The starting design is a 75-residue helical minibinder set against bacterial ribosome-binding factor A.

Target sequence: MAHKNRASSQNEPSQRQRRVGEQLRHIIADTLRRGHFHNEMLLNRSGDITVTEVRTSPDLKHARAYVMSLGGENMEEILPALNDEAGVFQKDIGRQSGLKFTPRVKFVTDESFAEASKIETLLRGLHIPDDNDEEEEEEAS

Starting binder sequence: SIERKIYREAMALLRKFRNREVSRKEFGTQFYEIAKKAKKNRFKEMLSVFKEIMESFMKVFPEDGIEVDESVFDQ

Here is the predicted structure of the unmutated complex.
């Protein structure tokens, strides 16, 4: 049992980890929306930052928050600013989460948006031989 | 055409990924299955593009446990 659980579940979050991660995402998103930061980059741009996912460690003491800016812009400046102000988010989490210990939060870039855009560009560059009559019939049905 | 249907499957999967309807691991696994269809039907240009997509995706998300037999992309 112990060997099997350790080997087979090391990359898969528990139900509790998923529930807590979703709770933390909501809290962090609300903190961003309120915009009460010291860093000027965050004061000006916190409304353009989206938290897309939060993954916790199994013991819930650490949280990795995946973020992206509108259009993917300024992440090189935004990410360090978020991590420098991790305490602001941890204070809100401590007040609102009900967790026994407040997790330490680390922000990382959510590469999913940029990668999805790259994949779309590659796919749209494909030339698919034209078969208009057949394709029109398929689309109509 | 079969080639257009495979293209539509890839685009539909991408839409699901953008909308967070599939995880990174689910995208990788399902895209690999789509790529096998392109290989089976000998769509060489499509398969070359799918190889580039899969290599990029796995490089960007190495921790999501995506497993593929890369020989599917051999031409």
């Amino acid at each position: 049992m112990a060997h099997k659980n350790r080997a087979s579940s090391q990359n898969e979050p528990s139900q509790r980890q998923r529930r807590v991660g979703e709770q933390l995402r909501h809290i962090i998103a609300d903190t961003l929306r309120r915009g009460h930061f010291h860093n000027e980059m965050l004061l000006n741009r916190s409304g353009d930052i989206t938290v897309t996912e939060v993954r916790t460690s199994p013991d819930l003491k650490h949280a990795r928050a995946y973020v992206m800016s509108l259009g993917g812009e300024n992440m090189e400046e935004i990410l360090p600013a978020l991590n420098d102000e991790a305490g602001v988010f941890q204070k809100d989490i401590g007040r609102q989460s009900g967790l026994k210990f407040t997790p330490r939060v680390k922000f990382v870039t959510d590469e999913s948006f940029a990668e999805a855009s790259k994949i779309e560009t590659l796919l749209r560059g494909l030339h698919i031989p034209d078969d208009n009559d057949e394709e029109e019939e398929e689309e109509a049905s | 055409s079969i080639e257009r249907k495979i293209y539509r499957e890839a685009m539909a999967l991408l839409r699901k990924f953008r909308n967070r309807e599939v995880s990174r691991k689910e995208f990788g696994t399902q895209f690999y299955e789509i790529a096998k269809k392109a290989k089976k039907n000998r769509f060489k240009e499509m398969l070359s593009v799918f190889k580039e997509i899969m290599e990029s995706f796995m490089k960007v998300f190495p921790e999501d446990g995506i497993e593929v037999d890369e020989s599917v992309f051999d031409q």

The binding effects and structures described here are predicted, not measured. The binder's first and third helices cradle a target helix bearing Ala116, Ile119, Leu122 and Leu123, while its Arg24, Glu63 and Asp64 form salt bridges on and beside the target's strands. Every swap is made in the binder, and each design is built on and compared with the working design, the best so far.

The first design has tryptophan in place of Met11, which rests on target Leu123, and tyrosine in place of Glu45, which rests on target Leu126. By the model, it is about as likely to bind, so the start remains the working design. The tryptophan spreads onto target Glu120 and Arg124, and the tyrosine hydrogen-bonds to the target backbone, but binder Phe50 loses Leu123, perhaps offsetting these gains.

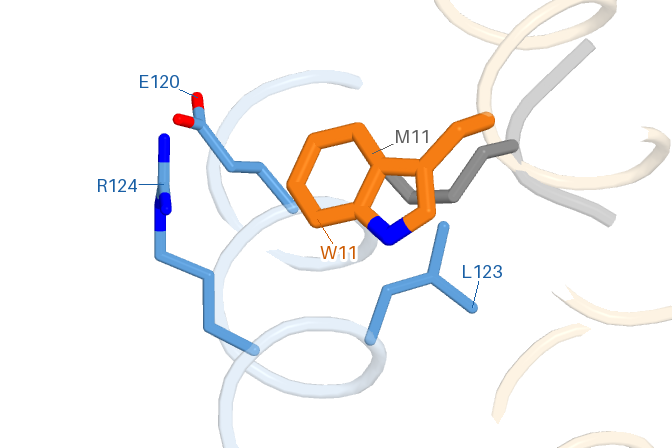
Tryptophan (orange) in place of Met11 (gray), with target Glu120, Leu123 and Arg124 (blue). Here and below, any dashes link polar atoms that lie close in one sampled model; the text goes by what most predictions agree on, which may be fewer bonds.

Next come lysine in place of Arg8, which has no steady partner, and tyrosine in place of Phe50, which touches target Leu123. The predicted chance of binding hardly moves, and neither swap is kept. The lysine is also unengaged, and the tyrosine preserves the aromatic contact.

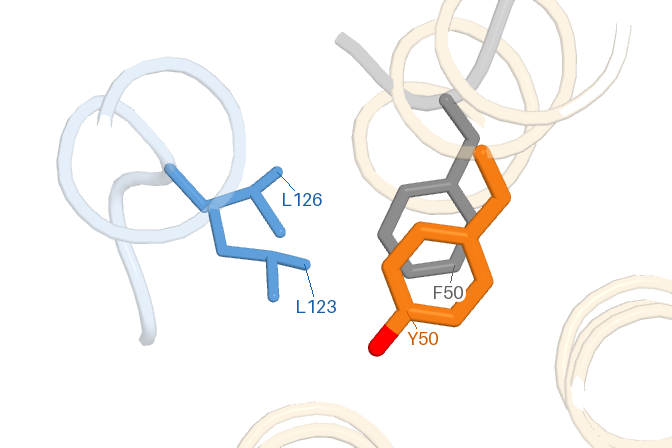
Tyrosine in place of Phe50, with target Leu123 and Leu126.

Asparagine in place of Arg4, which grazes target Ile128, is paired with tryptophan in place of Met46, which meets target Leu126. The model finds binding about equally likely, and the working design stands. The tryptophan adds Ile128 while binder Glu3 loses it, suggesting that contacts are merely redistributed.

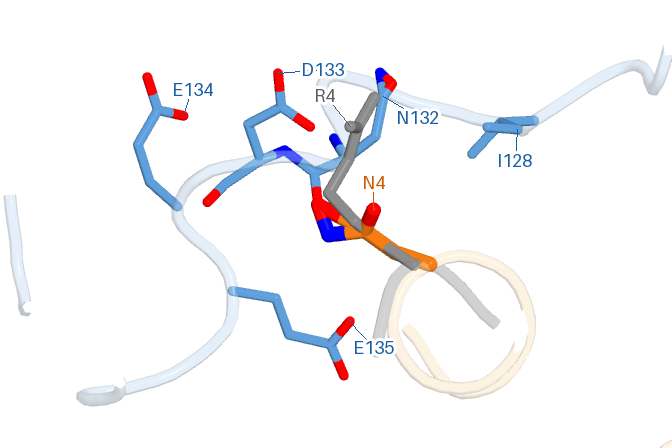
Asparagine in place of Arg4, with target Ile128 and Asp133.

Another design carries asparagine in place of the unengaged Lys5, phenylalanine in place of Ala10, which touches target Leu123, and tyrosine in place of Ser56, which hydrogen-bonds to target Glu115 and Lys118. It is far less likely to bind, by the model. Both rings reach target Ile119, but the serine's hydrogen bonds disappear and binder Phe17, Val49 and Phe50 lose contacts. The added bulk may crowd the target helix.

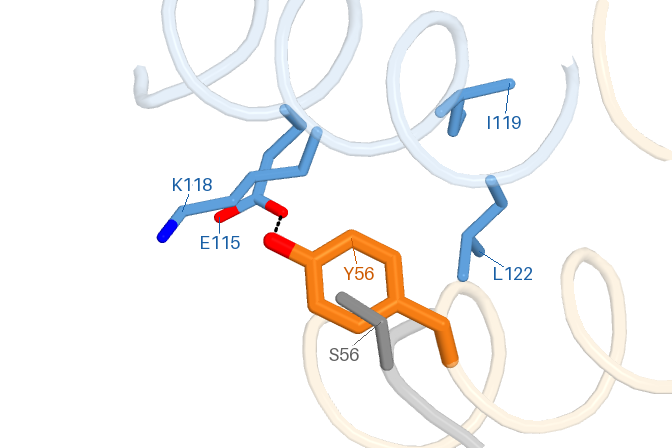
Tyrosine in place of Ser56, with target Glu115, Lys118 and Ile119.

Phenylalanine in place of Leu14, which lies on target Ala116, Ile119 and Glu120, comes with histidine in place of Phe57 and tyrosine in place of Phe61, both neighbors of target Glu115. The model rates binding less likely. The pose shifts, Phe14 adds target Leu123, His57 hydrogen-bonds to Glu115, and Tyr61 turns toward target Arg55, Tyr66 and Asp110. Binder Phe17 leaves target Ser112 and Ala116, so the original seating may be disturbed.

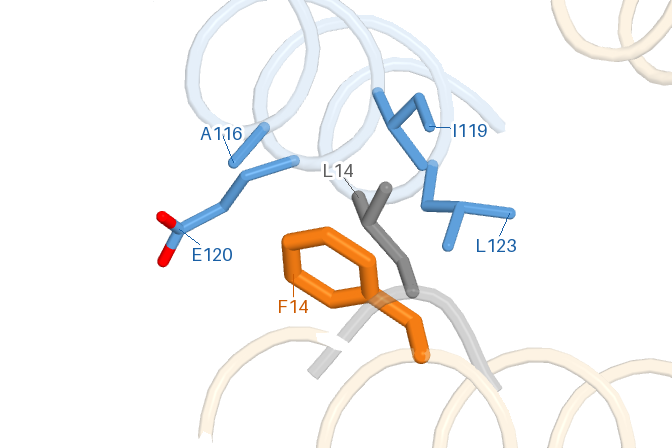
Phenylalanine in place of Leu14, with target Ala116, Ile119, Glu120 and Leu123.

The following design puts arginine in place of Ala10, against target Leu123, and asparagine in place of Phe61, which covers target Glu111, Ser112 and Glu115. Binding becomes much less likely in the model. In a shifted pose, the arginine reaches target Leu126 and His127, the asparagine finds no steady partner, and binder Tyr7 and Met11 leave Leu123. Lost packing at both sites is a plausible cause.

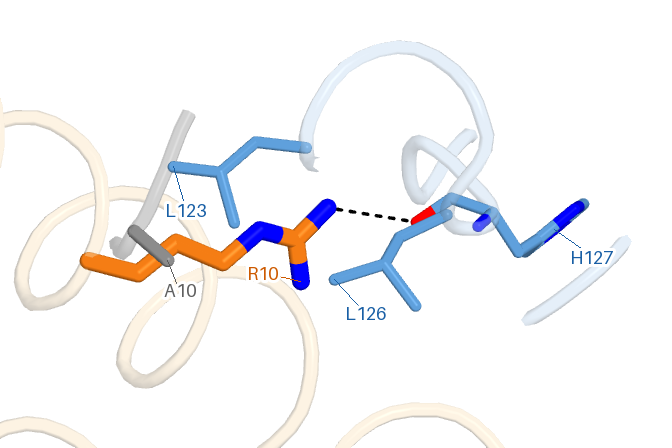
Arginine in place of Ala10, with target Leu123, Leu126 and His127.

In the second helix, leucine in place of Arg24 accompanies tyrosine in place of Lys25. The arginine pairs with target Asp110 but lies near the like-charged target Arg55, and the lysine brushes target Glu12. By the model, this design is more likely to bind, and it becomes the working design. The pose shifts, Leu24 settles on target Glu53, Arg55 and Tyr66 with a backbone hydrogen bond to Glu53, and Tyr25 meets the target's Arg18. Binder Arg20 now hydrogen-bonds to target Ser112. Trading charge repulsion for packing probably helps, though neither swap is tested alone.

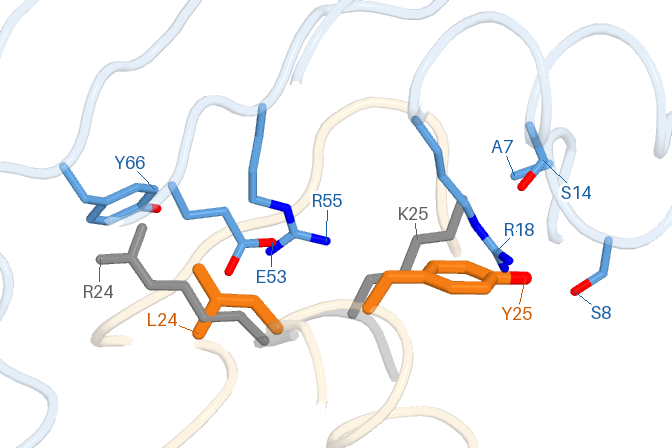
Leucine in place of Arg24 and tyrosine in place of Lys25, the old binder overlaid on the new pose, with target Arg18, Glu53, Arg55 and Tyr66.

Asparagine in place of Tyr7, which touches target Leu123 and Ile128, joins tyrosine in place of Phe57 and tryptophan in place of Phe61. Both phenylalanines contact target Glu115, and Phe61 also meets target Tyr66 and Ser112. This combination is much less likely to bind, by the model. Asn7 keeps only Ile128, Trp61 keeps only Glu115, and Tyr57 loses the backbone hydrogen bond to Glu115. Binder Leu24 also leaves target Glu53, suggesting a poorer fit against the strands.

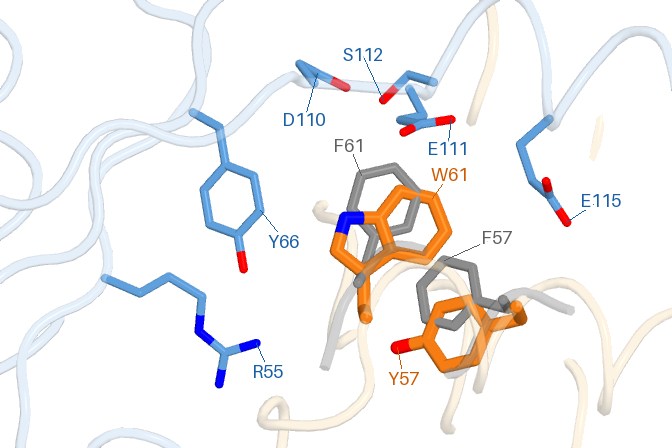
Tryptophan in place of Phe61 and tyrosine in place of Phe57, with target Tyr66, Ser112 and Glu115.

Next are asparagine in place of Leu24, seated on target Glu53, Arg55 and Tyr66, and leucine in place of Glu45, now only grazing target Leu126. The modelled likelihood of binding falls. Leu45 does engage Leu126, but the pose shifts and Asn24 scarcely reaches Arg55. Although similar to leucine in size, polar asparagine seems a poor cover for this patch.

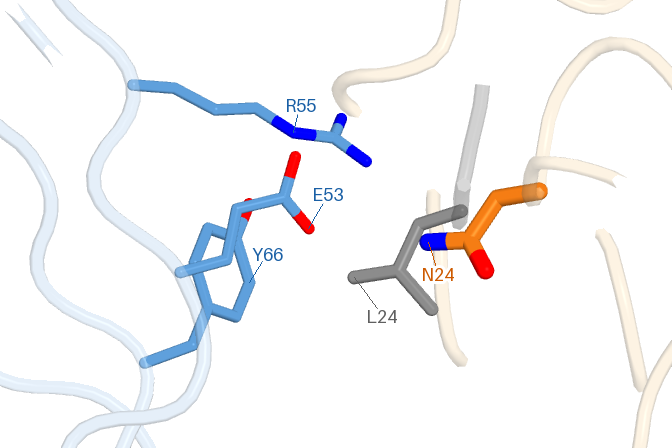
Asparagine in place of Leu24, with target Glu53, Arg55 and Tyr66.

Histidine in place of Arg4 and leucine in place of Glu63 alter residues that form salt bridges with target Asp131 and Arg55, respectively. The design is less likely to bind, according to the model. Histidine hydrogen-bonds to Asp131 and leucine only skims Arg55, so the two missing charge pairs may explain the decline.

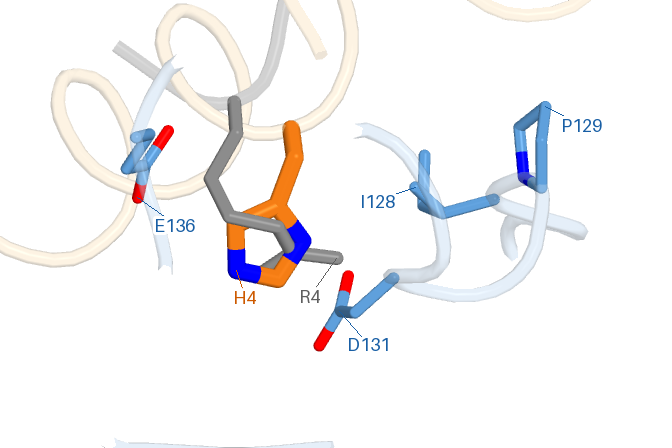
Histidine in place of Arg4, with target Ile128 and Asp131.

Tyrosine in place of the binder's Arg18, which touches target Ala116 and pairs with Glu120, comes with glutamate in place of Phe61, which meets target Tyr66, Ser112 and Glu115. The model judges binding far less likely and cannot place the binder reliably. Losing a salt bridge and bringing an acid near Glu115 could each contribute, but no contacts are available to confirm this.

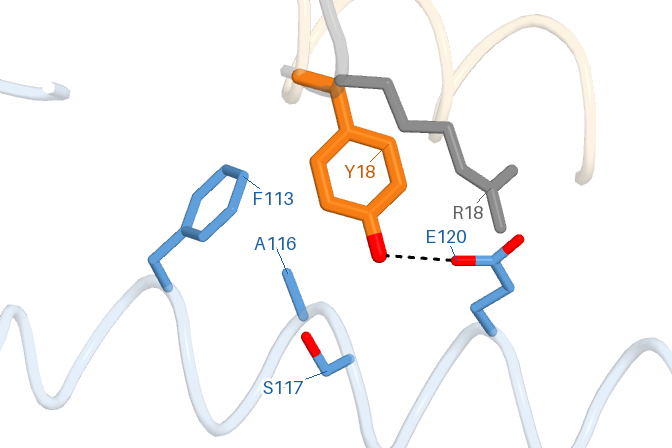
Tyrosine in place of binder Arg18, with target Ala116, Ser117 and Glu120.

Another design has serine in place of Met11, on target Leu123, leucine in place of Glu45, at the edge of target Leu126, and phenylalanine in place of Glu63, paired with target Arg55. It is far less likely to bind, by the model. Ser11 and Leu45 hardly reach their partners, and Phe63 leans on Arg55 without a salt bridge. Both lost packing and lost charge pairing may count.

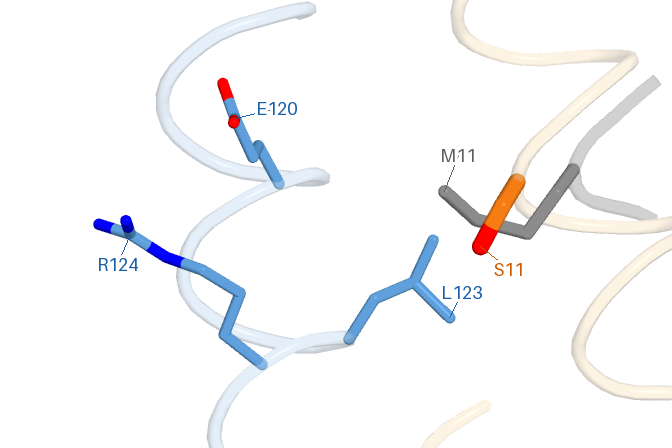
Serine in place of Met11, with target Glu120, Leu123 and Arg124.

Leucine in place of Phe17, which covers target Ser112 and Ala116, is combined with methionine in place of Arg20, which engages target Thr52, Asp110 and Ser112, and glutamate in place of Met46, on target Leu126. Predicted binding becomes much less likely. Leu17 keeps only Ala116 and Met20 only Thr52, while Glu46 sets a charge against Leu126 and target Ile128. Polar and nonpolar groups appear mismatched at both ends of the target helix.

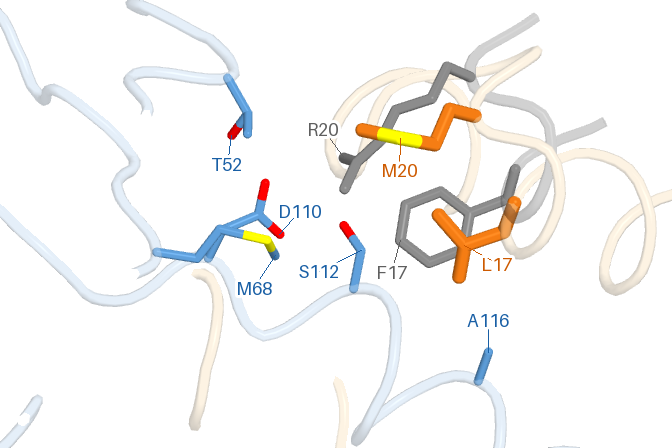
Methionine in place of Arg20 and leucine in place of Phe17, with target Thr52, Asp110, Ser112 and Ala116.

Then come lysine in place of Tyr7 and glycine in place of Ala10, both touching target Leu123, and glutamate in place of Asp64, which grazes target Pro58. By the model, the result is far more likely to bind, and all three swaps enter the working design. Lys7 hydrogen-bonds to the target backbone at Leu123 and Leu126, a fitting role for a positive group at a helix's carboxyl end. Gly10 makes little contact. The longer Glu64 forms salt bridges with target Arg55 and Arg64 and hydrogen-bonds to Tyr66, despite the nearby negative charge of target Glu53. Binder Tyr25 gains target Asn11 and Glu12. These additions probably underlie the gain, though credit cannot be divided among the swaps.

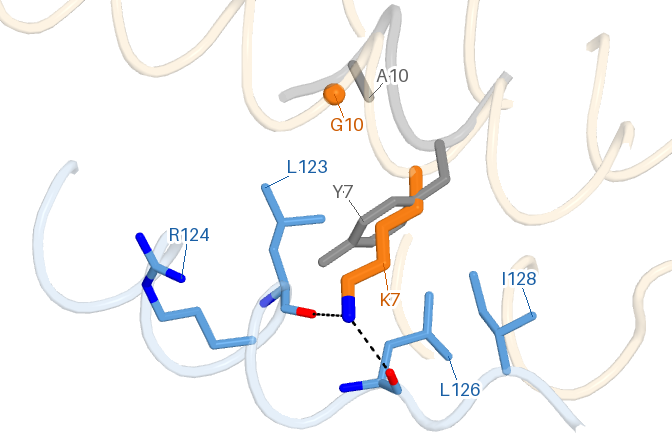
Lysine in place of Tyr7 and glycine in place of Ala10, with target Leu123, Leu126 and Ile128.

Asparagine in place of Leu24, which holds target Glu53 and Tyr66, now accompanies tryptophan in place of Phe31, on target Leu123. The model makes this design much less likely to bind. Trp31 retains Leu123, but Asn24 again only skims target Arg55, and binder Tyr25 loses the target's amino-terminal loop. The repeat supports a need for nonpolar packing at binder position 24.

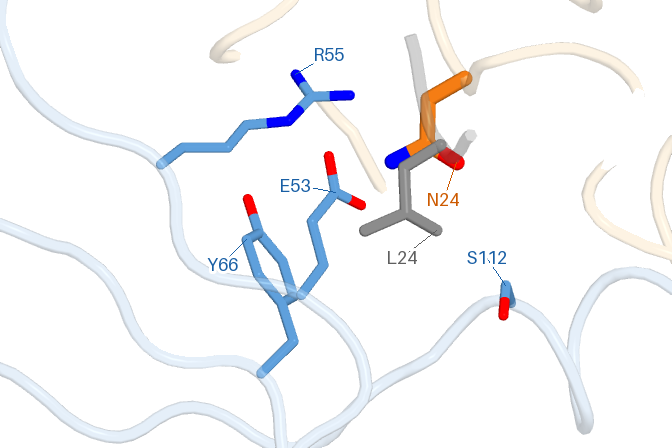
Asparagine in place of Leu24, with target Glu53, Arg55, Tyr66 and Ser112.

Valine in place of Tyr25, which spans target Asn11, Glu12, Pro13 and Arg55, is paired with alanine in place of Glu52, on target Leu122. Binding is far less likely, by the model. Val25 meets only target Ser9, Ala52 has no steady partner, and binder Leu24 loses target Glu53. The short side chains seem unable to reach the former partners.

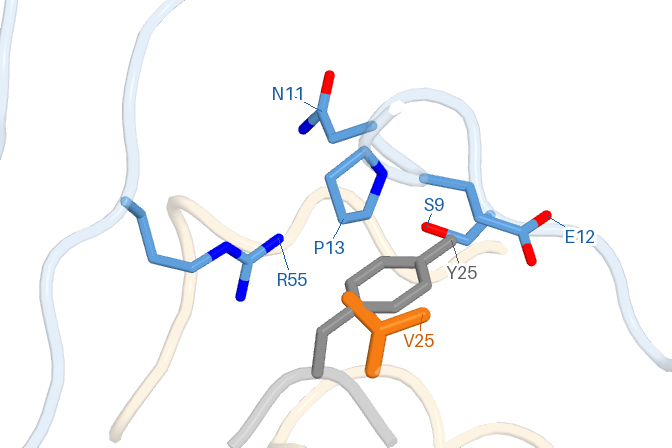
Valine in place of Tyr25, with target Ser9, Asn11, Glu12, Pro13 and Arg55.

The next design has lysine in place of Arg4, paired with target Asp131, and aspartate in place of Glu52, on target Leu122. The modelled chance of binding is essentially unchanged, and the swaps are not kept. Lys4 pairs with target Asp130 instead, suggesting that either positive side chain suits this acidic tail. Asp52 hardly reaches Leu122, at little apparent cost.

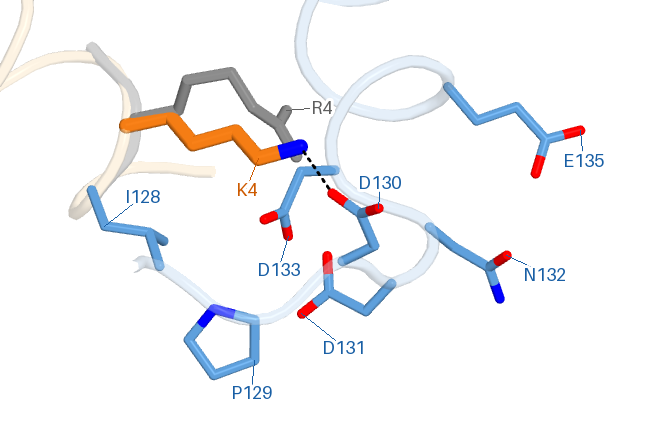
Lysine in place of Arg4, with target Ile128, Asp130 and Asp131.

Tyrosine in place of Lys7, which hydrogen-bonds to the target backbone, joins arginine in place of Tyr25 and aspartate in place of Gly65, both in contact with target Asn11. This design is much less likely to bind, by the model. Tyr7 rests on target Leu123 and Ile128 without the hydrogen bonds, Arg25 only brushes target Glu12, and Asp65 has no steady partner. Any of these losses could be responsible.

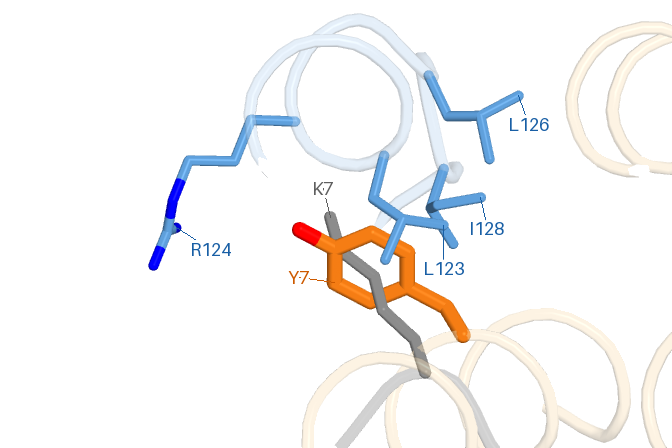
Tyrosine in place of Lys7, with target Leu123, Leu126 and Ile128.

Phenylalanine in place of Leu14, on target Ala116, Ile119 and Glu120, comes with lysine in place of Met46, on target Leu126, and aspartate in place of Glu67, hydrogen-bonded to target Asn11. The model finds binding far less likely and offers no dependable arrangement of the complex. Crowding by the ring or a charge against Leu126 is possible, but the cause remains unresolved.

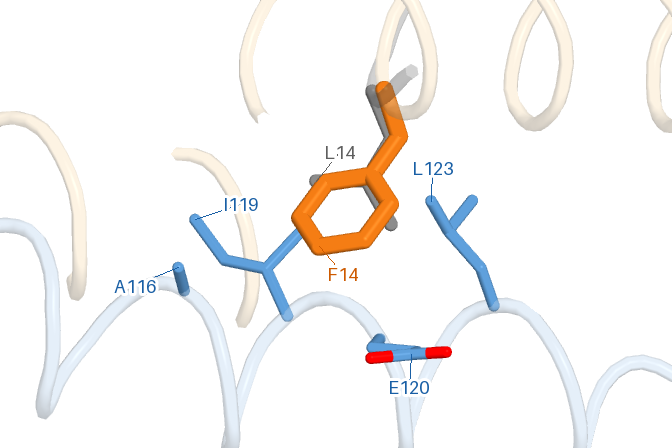
Phenylalanine in place of Leu14, with target Ala116, Ile119, Glu120 and Leu123.

The best design overall carries Lys7, Gly10, Leu24, Tyr25 and Glu64. By the model, it is far more likely to bind than the start, and its interface is predicted with confidence.

Final binder sequence: SIERKIKREGMALLRKFRNREVSLYEFGTQFYEIAKKAKKNRFKEMLSVFKEIMESFMKVFPEEGIEVDESVFDQ

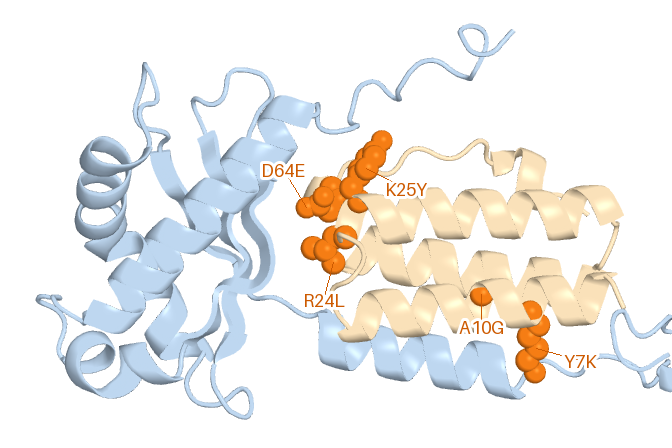
The final complex, with the target pale blue, the binder pale orange and the changed side chains as orange spheres.

For this target, the predictions favor a nonpolar cradle around its Ala116, Ile119, Leu122, Leu123 and Leu126, supplied by binder Met11, Leu14, Phe17, Met46, Val49, Phe50 and Ile53. Against the target's strands and the neighboring loop and helix, they favor leucine at binder position 24, tyrosine at 25 and phenylalanine at 61. Around these, they favor well-placed polar groups on the binder: lysine at 7 for the target backbone, positive side chains at 4, 18 and 20 for target acids, serine at 56 for target Glu115 and Lys118, and glutamates at 63 and 64 for the strands' basic residues.

The predictions disfavor designs with bulky residues at binder position 10, phenylalanine at 14, asparagine at 24, a charge at 46 or any tested replacement for Phe61, while extra aromatic contact at 11, 45 or 46 brings no evident gain. Because every design combines swaps, each single-position preference remains an inference.